Notes on a minibinder for an enoyl-CoA hydratase/isomerase

A binder for this site had to solve two chemical problems at once. Much of the surface was greasy, made of helix faces lined with leucine, isoleucine and alanine, and it called for nonpolar side chains that bury well. Running through it was a target strand with open backbone hydrogen-bonding groups, and around the rim sat charged residues of both signs. A good binder had to cover the grease, pair with the strand and put the right charge in the right place.

The target was an enoyl-CoA hydratase/isomerase from Pseudomonadota, possibly one domain of the full protein. The structures and rankings below were all computed, not measured, so experiments could disagree with them.

Target sequence: MGHELFLVADIRIAAAETRFAQDENTHGRFPGGGSTVRFPREAGWGNAMRYMLTGDHWGAEEARRMGLVQEIAPDPRAALELGLSIAAKIARCGPLGIRATLDSARIAVGQSEAQAFHNLAEQYRALYGTEDFLEGRKAEAEGREPVYRGR

The starting binder was a minibinder of 71 residues.

Starting binder sequence: MSERPVNLFLAISVSPDISEEELEAYVSRLKPAAKELVRRFPSLESVEFALFKSSKDGELIGVRDPEVRRR

In the starting model, binder strand 1 (V6 to V14) lay along target strand residues I11 to A15, with backbone hydrogen bonds from A11 and S13. Helix 1 and the loop after it, including L37 and F41, covered target A87, I90, A91 and P95. Binder R4 formed a salt bridge with target D103, and F52 on strand 2 packed against target L5 and F6. At each step, edits were made to the best design so far, called the parent sequence.

Step 1 combined N7→I and V14→A on strand 1 with G58→A in a loop. Together they were predicted to be strongly damaging, and the parent sequence was kept. In the parent, the N7 backbone bonded to target R106, V14 packed on target P76, and G58 paired backbone to backbone with target A21. The model of the triple edit was too uncertain to read contacts from, so the cause stayed open.

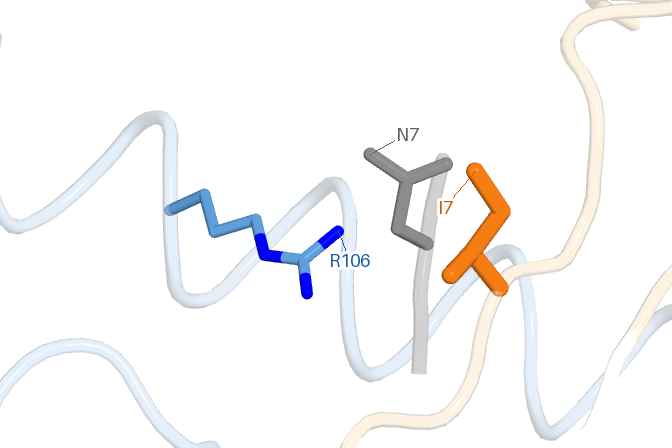
In the close-ups the old side chain is gray, the new one orange and the target blue; here, N7→I near target R106. In every panel, a dashed line is a polar contact in that particular model; the text counts only contacts that most of the models share.

Step 2 made one edit, P42→R, in the loop after helix 1. The variant ranked worse, and the parent sequence stood. P42 had only grazed target P95, and R42 found no lasting partner on the target. Perhaps a charged side chain had little to gain beside a nonpolar proline.

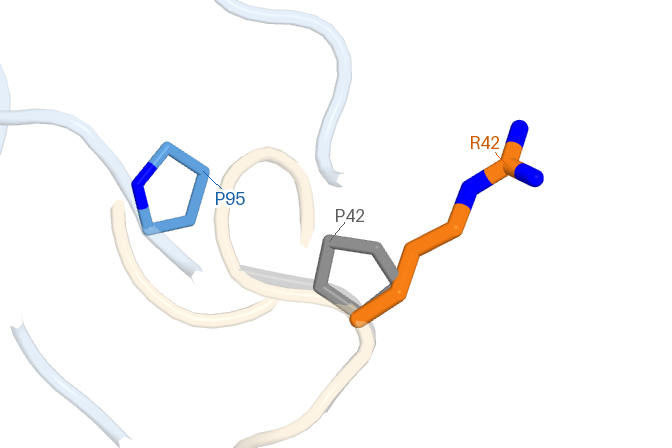
P42→R, with target P95.

Step 3 brought together M1→L at the N-terminus, S15→G in a loop and Y26→F on helix 1. Predicted binding was improved, and all three edits were carried forward. L1 picked up packing on target A126. G15 gave up the hydrogen bond S15 had made to target E17, along with its packing on P76. F26 lost the tyrosine's hydrogen bond to the backbone of target R77 but packed on P76 and L80. A less polar ring may have suited that nonpolar patch, though the trio was never separated.

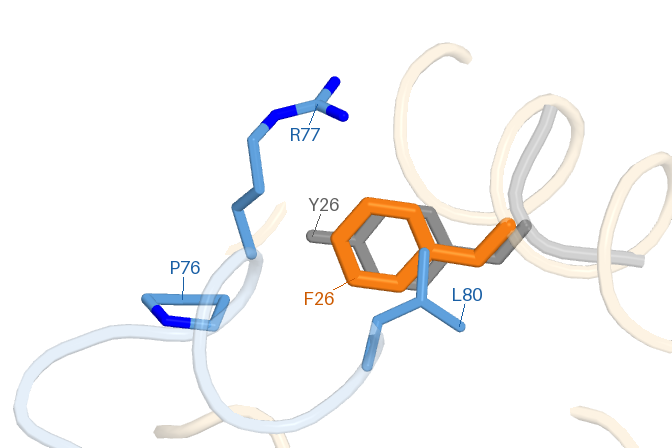
Y26→F, with target P76, R77 and L80.

Step 4 changed a single loop residue, E59→H. The edit was predicted to be advantageous and joined the parent sequence. E59 had made no steady contact, whereas H59 hydrogen-bonded to target D23 and packed against it. The likely reason is charge: the edit removed an acidic side chain from the neighborhood of an acidic target residue.

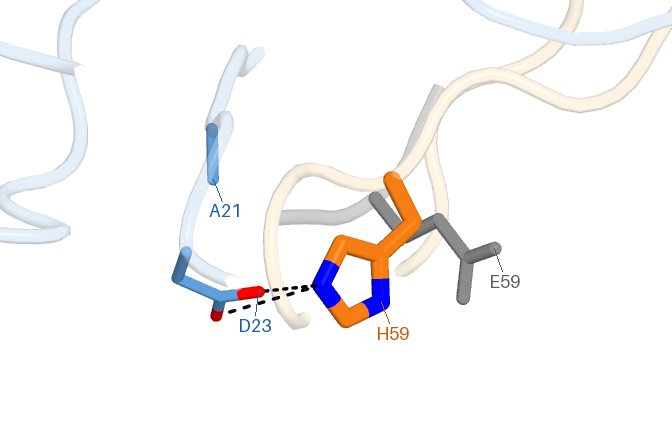
E59→H, with target A21 and D23.

Step 5 joined S13→A on strand 1, R29→E on helix 1 and S43→A in a loop. The triple was expected to be a stronger binder, and it became the new parent sequence. A13 kept its backbone pairing with target I13 and A15 and its packing on F6, losing only the serine side chain's own hydrogen bond. E29 exchanged a salt bridge with target E81 for one with target R77. A43 kept its backbone hydrogen bond to R99 but no longer packed on it. Alanine may have suited the nonpolar surroundings of position 13, but the gain belongs to the set.

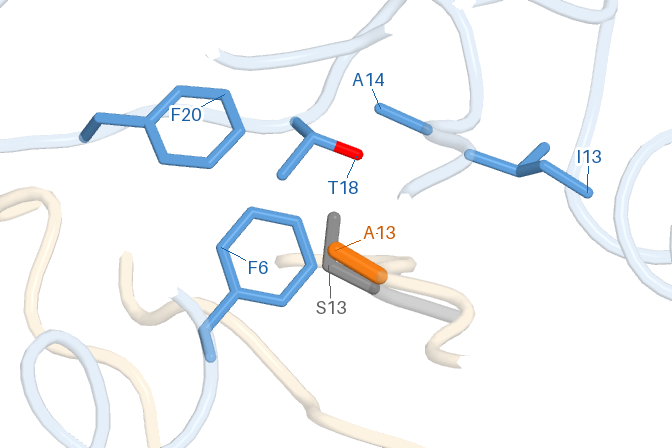
S13→A, with target F6, I13, A14, T18 and F20.

Step 6 tested F9→W on strand 1. The variant ranked worse and was not kept. F9 had packed on target L5, V8 and A9; W9 held V8 and A9 and the backbone bonds to D10, but lost L5. The larger ring may simply have fitted less well there.

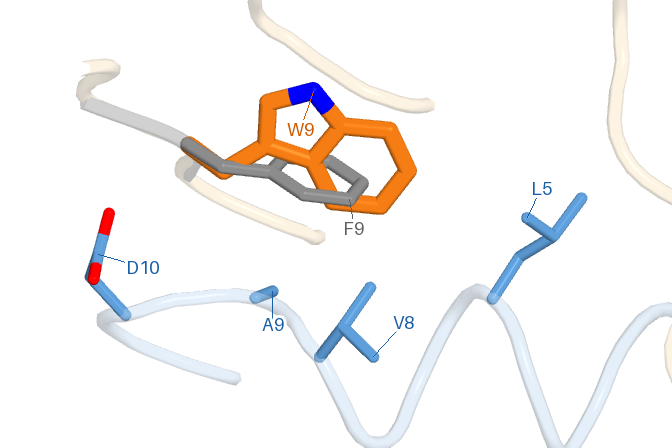
F9→W, with target L5, V8, A9 and D10.

Step 7 put A11→V on strand 1 together with E29→Y on helix 1 and D57→S in a loop. Predicted affinity decreased sharply, so the parent sequence stayed. V11 kept the strand pairing and even added packing on target A9 and R12, and S57 kept its backbone bond to target H57. Y29, however, gave up the salt bridge with target R77, and the salt bridge between R4 and target D103 also disappeared. Those lost charge pairs may have contributed, but the edits cannot be told apart.

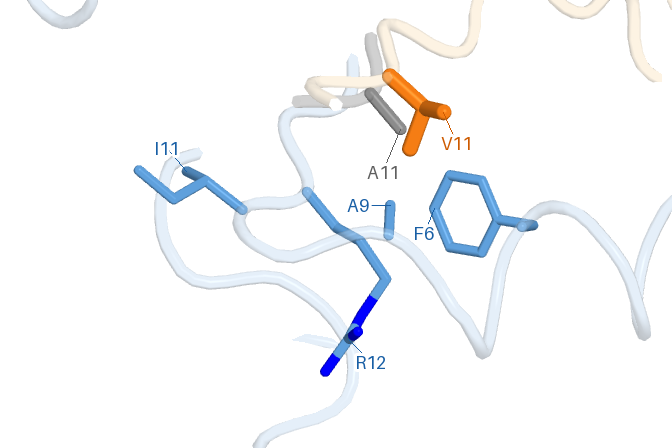
A11→V, with target F6, A9, I11 and R12.

Step 8 paired I12→W on strand 1 with L60→V in a loop. The pair ranked better, and both edits were carried forward. I12 had packed on target A79 and L80. W12 kept those contacts, added G83, and hydrogen-bonded to the backbone of A79 and L80. V60 touched only target G2, where L60 had also reached H3, F6 and F20. A large aromatic side chain can cover more of a greasy helix face, which may explain the gain, although W12 was not tested alone.

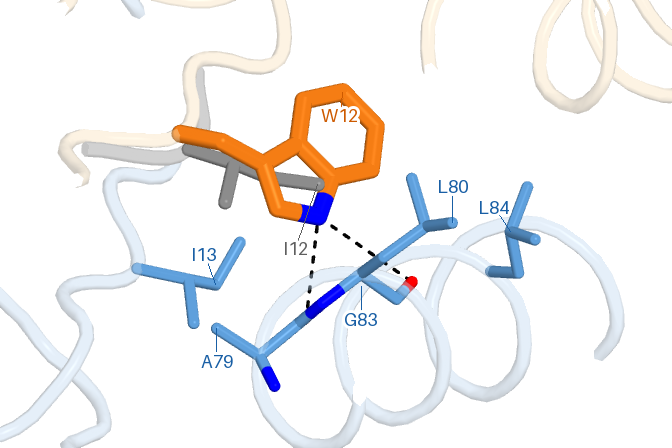
I12→W, with target I13, A79, L80, G83 and L84.

Step 9 combined L37→M on helix 1 with G58→E in a loop. The double edit was expected to be a much weaker binder, and the parent sequence was retained. M37 packed on target A87, I90 and A91, more than L37 had managed. E58 lost the backbone pairing with target A21 and found nothing in its place. Swapping the smallest residue for a larger, charged one may have disturbed that loop, though the pair was not split.

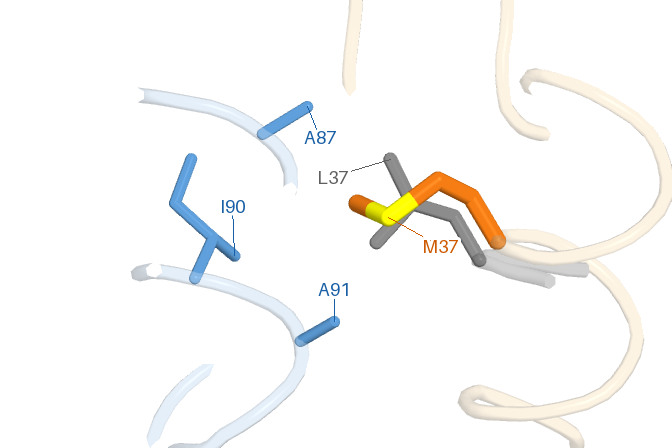
L37→M, with target A87, I90 and A91.

Step 10 grouped R4→E and F41→Y, both in loops, with A50→L on strand 2. The set was predicted to be severely damaging and was dropped. E4 held none of R4's contacts, including the salt bridge with target D103. Y41 gained a hydrogen bond to the backbone of A91 but lost packing on I90 and I98, while L50 newly packed on L5. Putting an acidic residue near acidic D103 is one plausible fault among three edits.

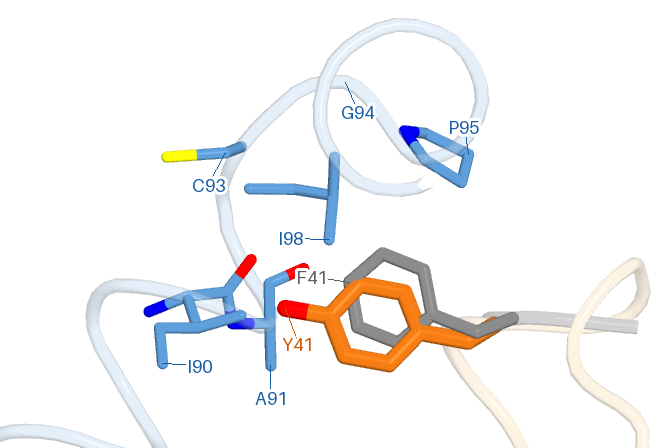
F41→Y, with target I90, A91, C93, G94, P95 and I98.

Step 11 tried L10→I on strand 1 with two loop edits, D17→S and P42→R. Predicted binding was reduced, and nothing was carried forward. I10 still packed on target A87, and S17 hydrogen-bonded to target E17, which D17 had faced with a like charge. R42 again touched nothing steadily. The arginine may have been the burden, since P42→R had ranked worse alone in the original parent sequence.

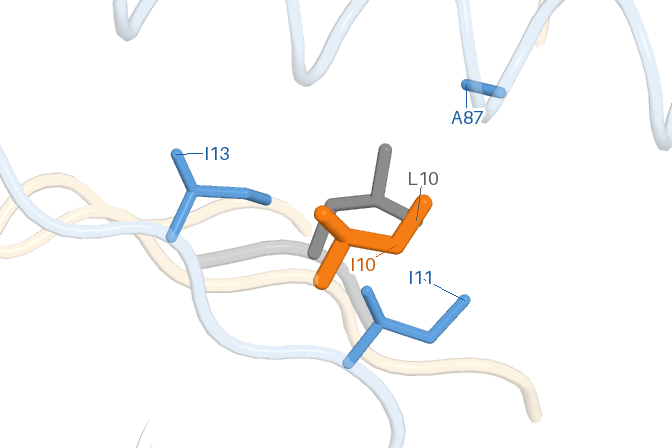
L10→I, with the old binder laid onto the new pose, near target I11, I13 and A87.

Step 12 isolated D17→S. On its own the edit was predicted to be tolerated, with affinity essentially unchanged, so the parent sequence was left as it was. S17 made the same hydrogen bonds to target E17 as before. Relieving a like-charge contact can look attractive, yet here it brought no predicted gain, perhaps because the site was at the rim.

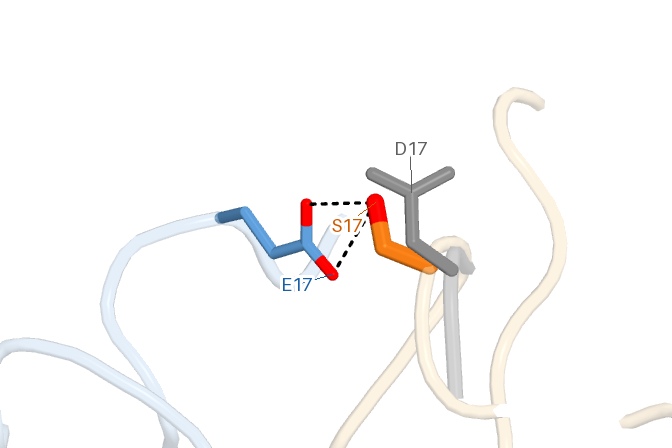
D17→S, with target E17.

Step 13 repeated R4→E and F41→Y without the A50 edit. The pair ranked far worse, and the parent sequence stood. E4 kept a backbone bond to R99 but lost the salt bridge with D103 and the packing on I107. Y41 hydrogen-bonded to the backbone of I90, A91 and C93, yet lost I98. The charge reversal near D103 remained a likely contributor, and A50→L was evidently not needed for a large loss.

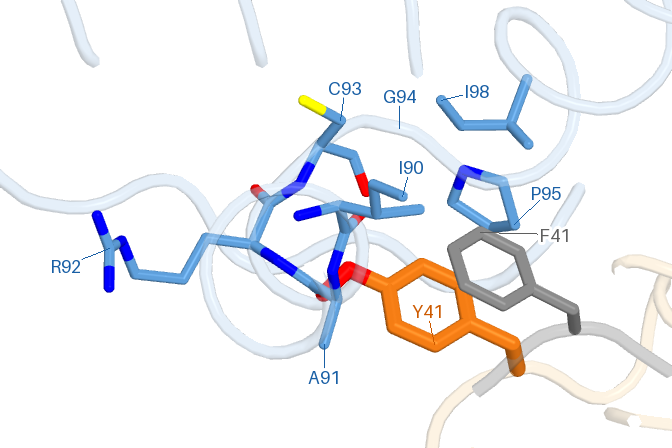
F41→Y in the pair with R4→E, with target I90, A91, C93, P95 and I98.

Step 14 tested F52→E on strand 2. Predicted affinity decreased, and the edit was rejected. E52 gained hydrogen bonds to target H3 and to the backbone of F6, but lost packing on L5. A charged side chain probably paid more to leave water than those bonds returned.

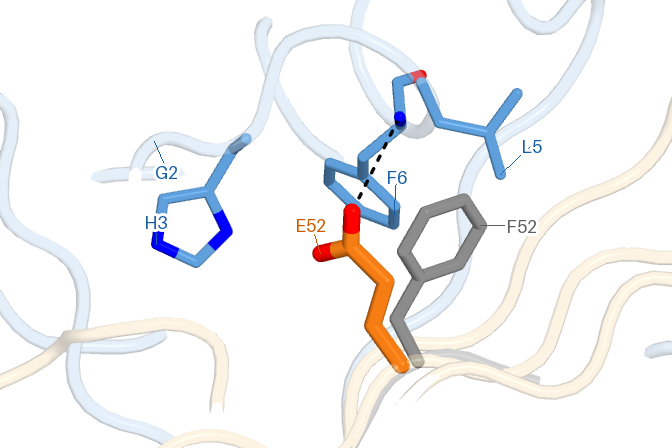
F52→E, with target G2, H3, L5 and F6.

Step 15 added F41→Y to F52→E. The pair was predicted to be far more damaging than the parent sequence, which stayed in place. E52 behaved as it had alone; Y41 bonded to the backbone of I90 and A91 and again lost I98. Because F52→E alone had cost less, the tyrosine appeared to add harm, perhaps through its extra polarity in a greasy pocket.

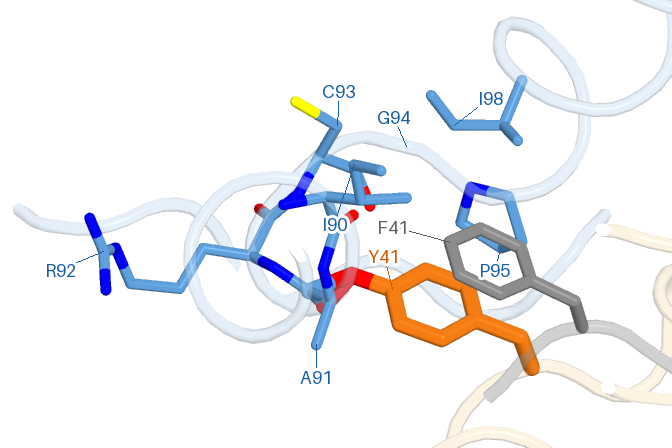
F41→Y in the pair with F52→E, with target I90, A91, C93, P95 and I98.

Step 16 combined A13→V on strand 1, I18→F in a loop and E29→R on helix 1. The trio ranked worse, leaving the parent sequence unchanged. V13 kept the strand pairing but lost the backbone bond to target T18. F18 packed on P76, and R29 swapped the salt bridge with R77 for one with E81. These mixed changes did not clearly explain the result.

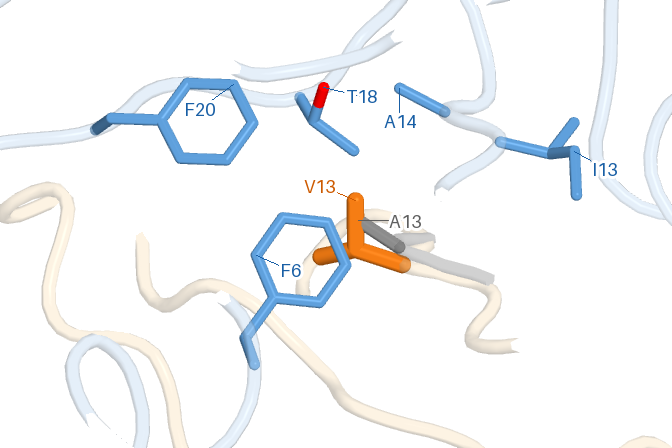
A13→V, with target F6, I13, A14, T18 and F20.

Step 17 set W12→K on strand 1 beside F52→V on strand 2 and G58→Q in a loop. Together they were expected to give a much weaker binder, and the parent sequence held. The parent's W12 covered A79, L80 and G83, F52 covered L5 and F6, and G58 paired with A21. The variant's predicted placement was too uncertain to show which loss mattered.

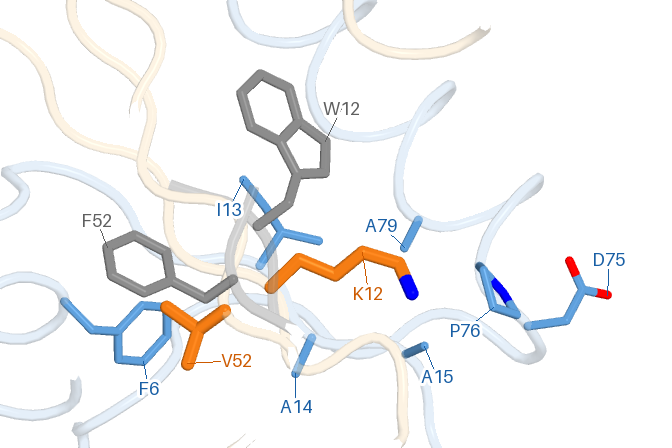
W12→K and F52→V, laid onto the earlier design's pose, with target F6, I13, P76 and A79.

Step 18 joined L1→V at the N-terminus, A13→R on strand 1 and G58→F in a loop. The combination was predicted to be highly damaging and was discarded. Neither L1 nor V1 touched the target steadily. R13 kept the strand pairing and added a hydrogen bond to the backbone of target R19. F58 packed on G2 and L5 but lost the backbone pairing with A21. The bulky replacement for glycine may have been costly, though R13 could share the blame.

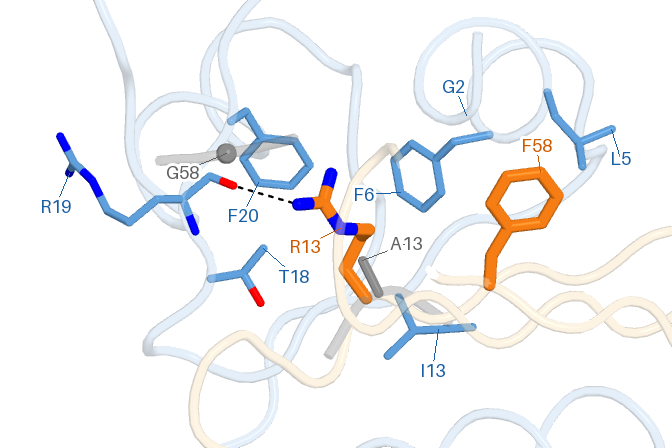
A13→R and G58→F, with target L5, F6, I13, T18 and R19.

Step 19 combined L1→G at the N-terminus with F26→V and L30→P on helix 1. Predicted binding was strongly reduced, and the parent sequence was kept. V26 only grazed P76 and L80, P30 lost L84, and the whole binder shifted on the target. Proline tends to disrupt helices, which may account for part of this.

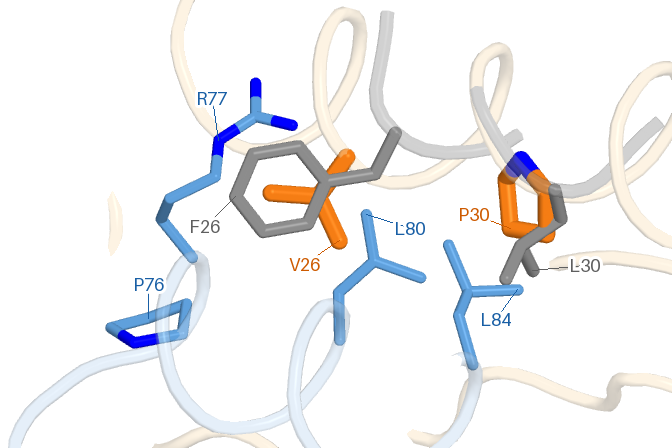
F26→V and L30→P, with target P76, R77, L80 and L84.

The best design overall was therefore the one reached at step 8, and it was predicted to be a far stronger binder than the start.

Final binder sequence: LSERPVNLFLAWAVGPDISEEELEAFVSELKPAAKELVRRFPALESVEFALFKSSKDGHVIGVRDPEVRRR

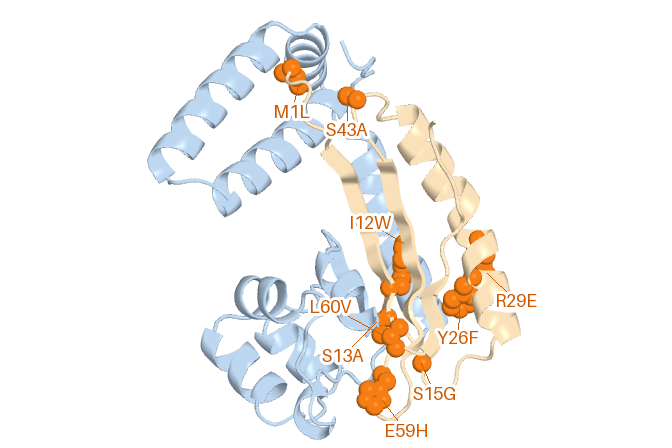
The whole final complex, with the target pale blue, the binder pale orange and the side chains that differ from the start as orange spheres.

What did this target want from a binder? The predictions favored a nonpolar strand 1 paired with target I11 to A15. Phenylalanine at position 9 was preferred to tryptophan in a direct test. Tryptophan at 12 and alanine at 13 arrived in improved sets, and the replacements tried later fell in poorer ones, so support for them is good but indirect. On helix 1, phenylalanine at 26 and leucine at 30 covered the greasy face around L80, and proline was best avoided. Position 29 sat between R77 and E81; glutamate was favored there, though only in combinations.

Aromatic, nonpolar side chains were favored at 41 and 52. F52→E was harmful alone, and F41→Y accompanied a large loss every time, even as it gained hydrogen bonds. New polar contacts did not make up for lost burial. At the rim, histidine at 59 beside D23 had the clearest support, having been tested alone. Arginine at 4 facing D103 looked worth keeping, though its reversal was only tried alongside F41→Y. Glycine at 58 also looked worth keeping: alanine, glutamate, glutamine and phenylalanine all appeared in much poorer designs, but never alone. Position 17 was forgiving, and arginine at 42 was best avoided.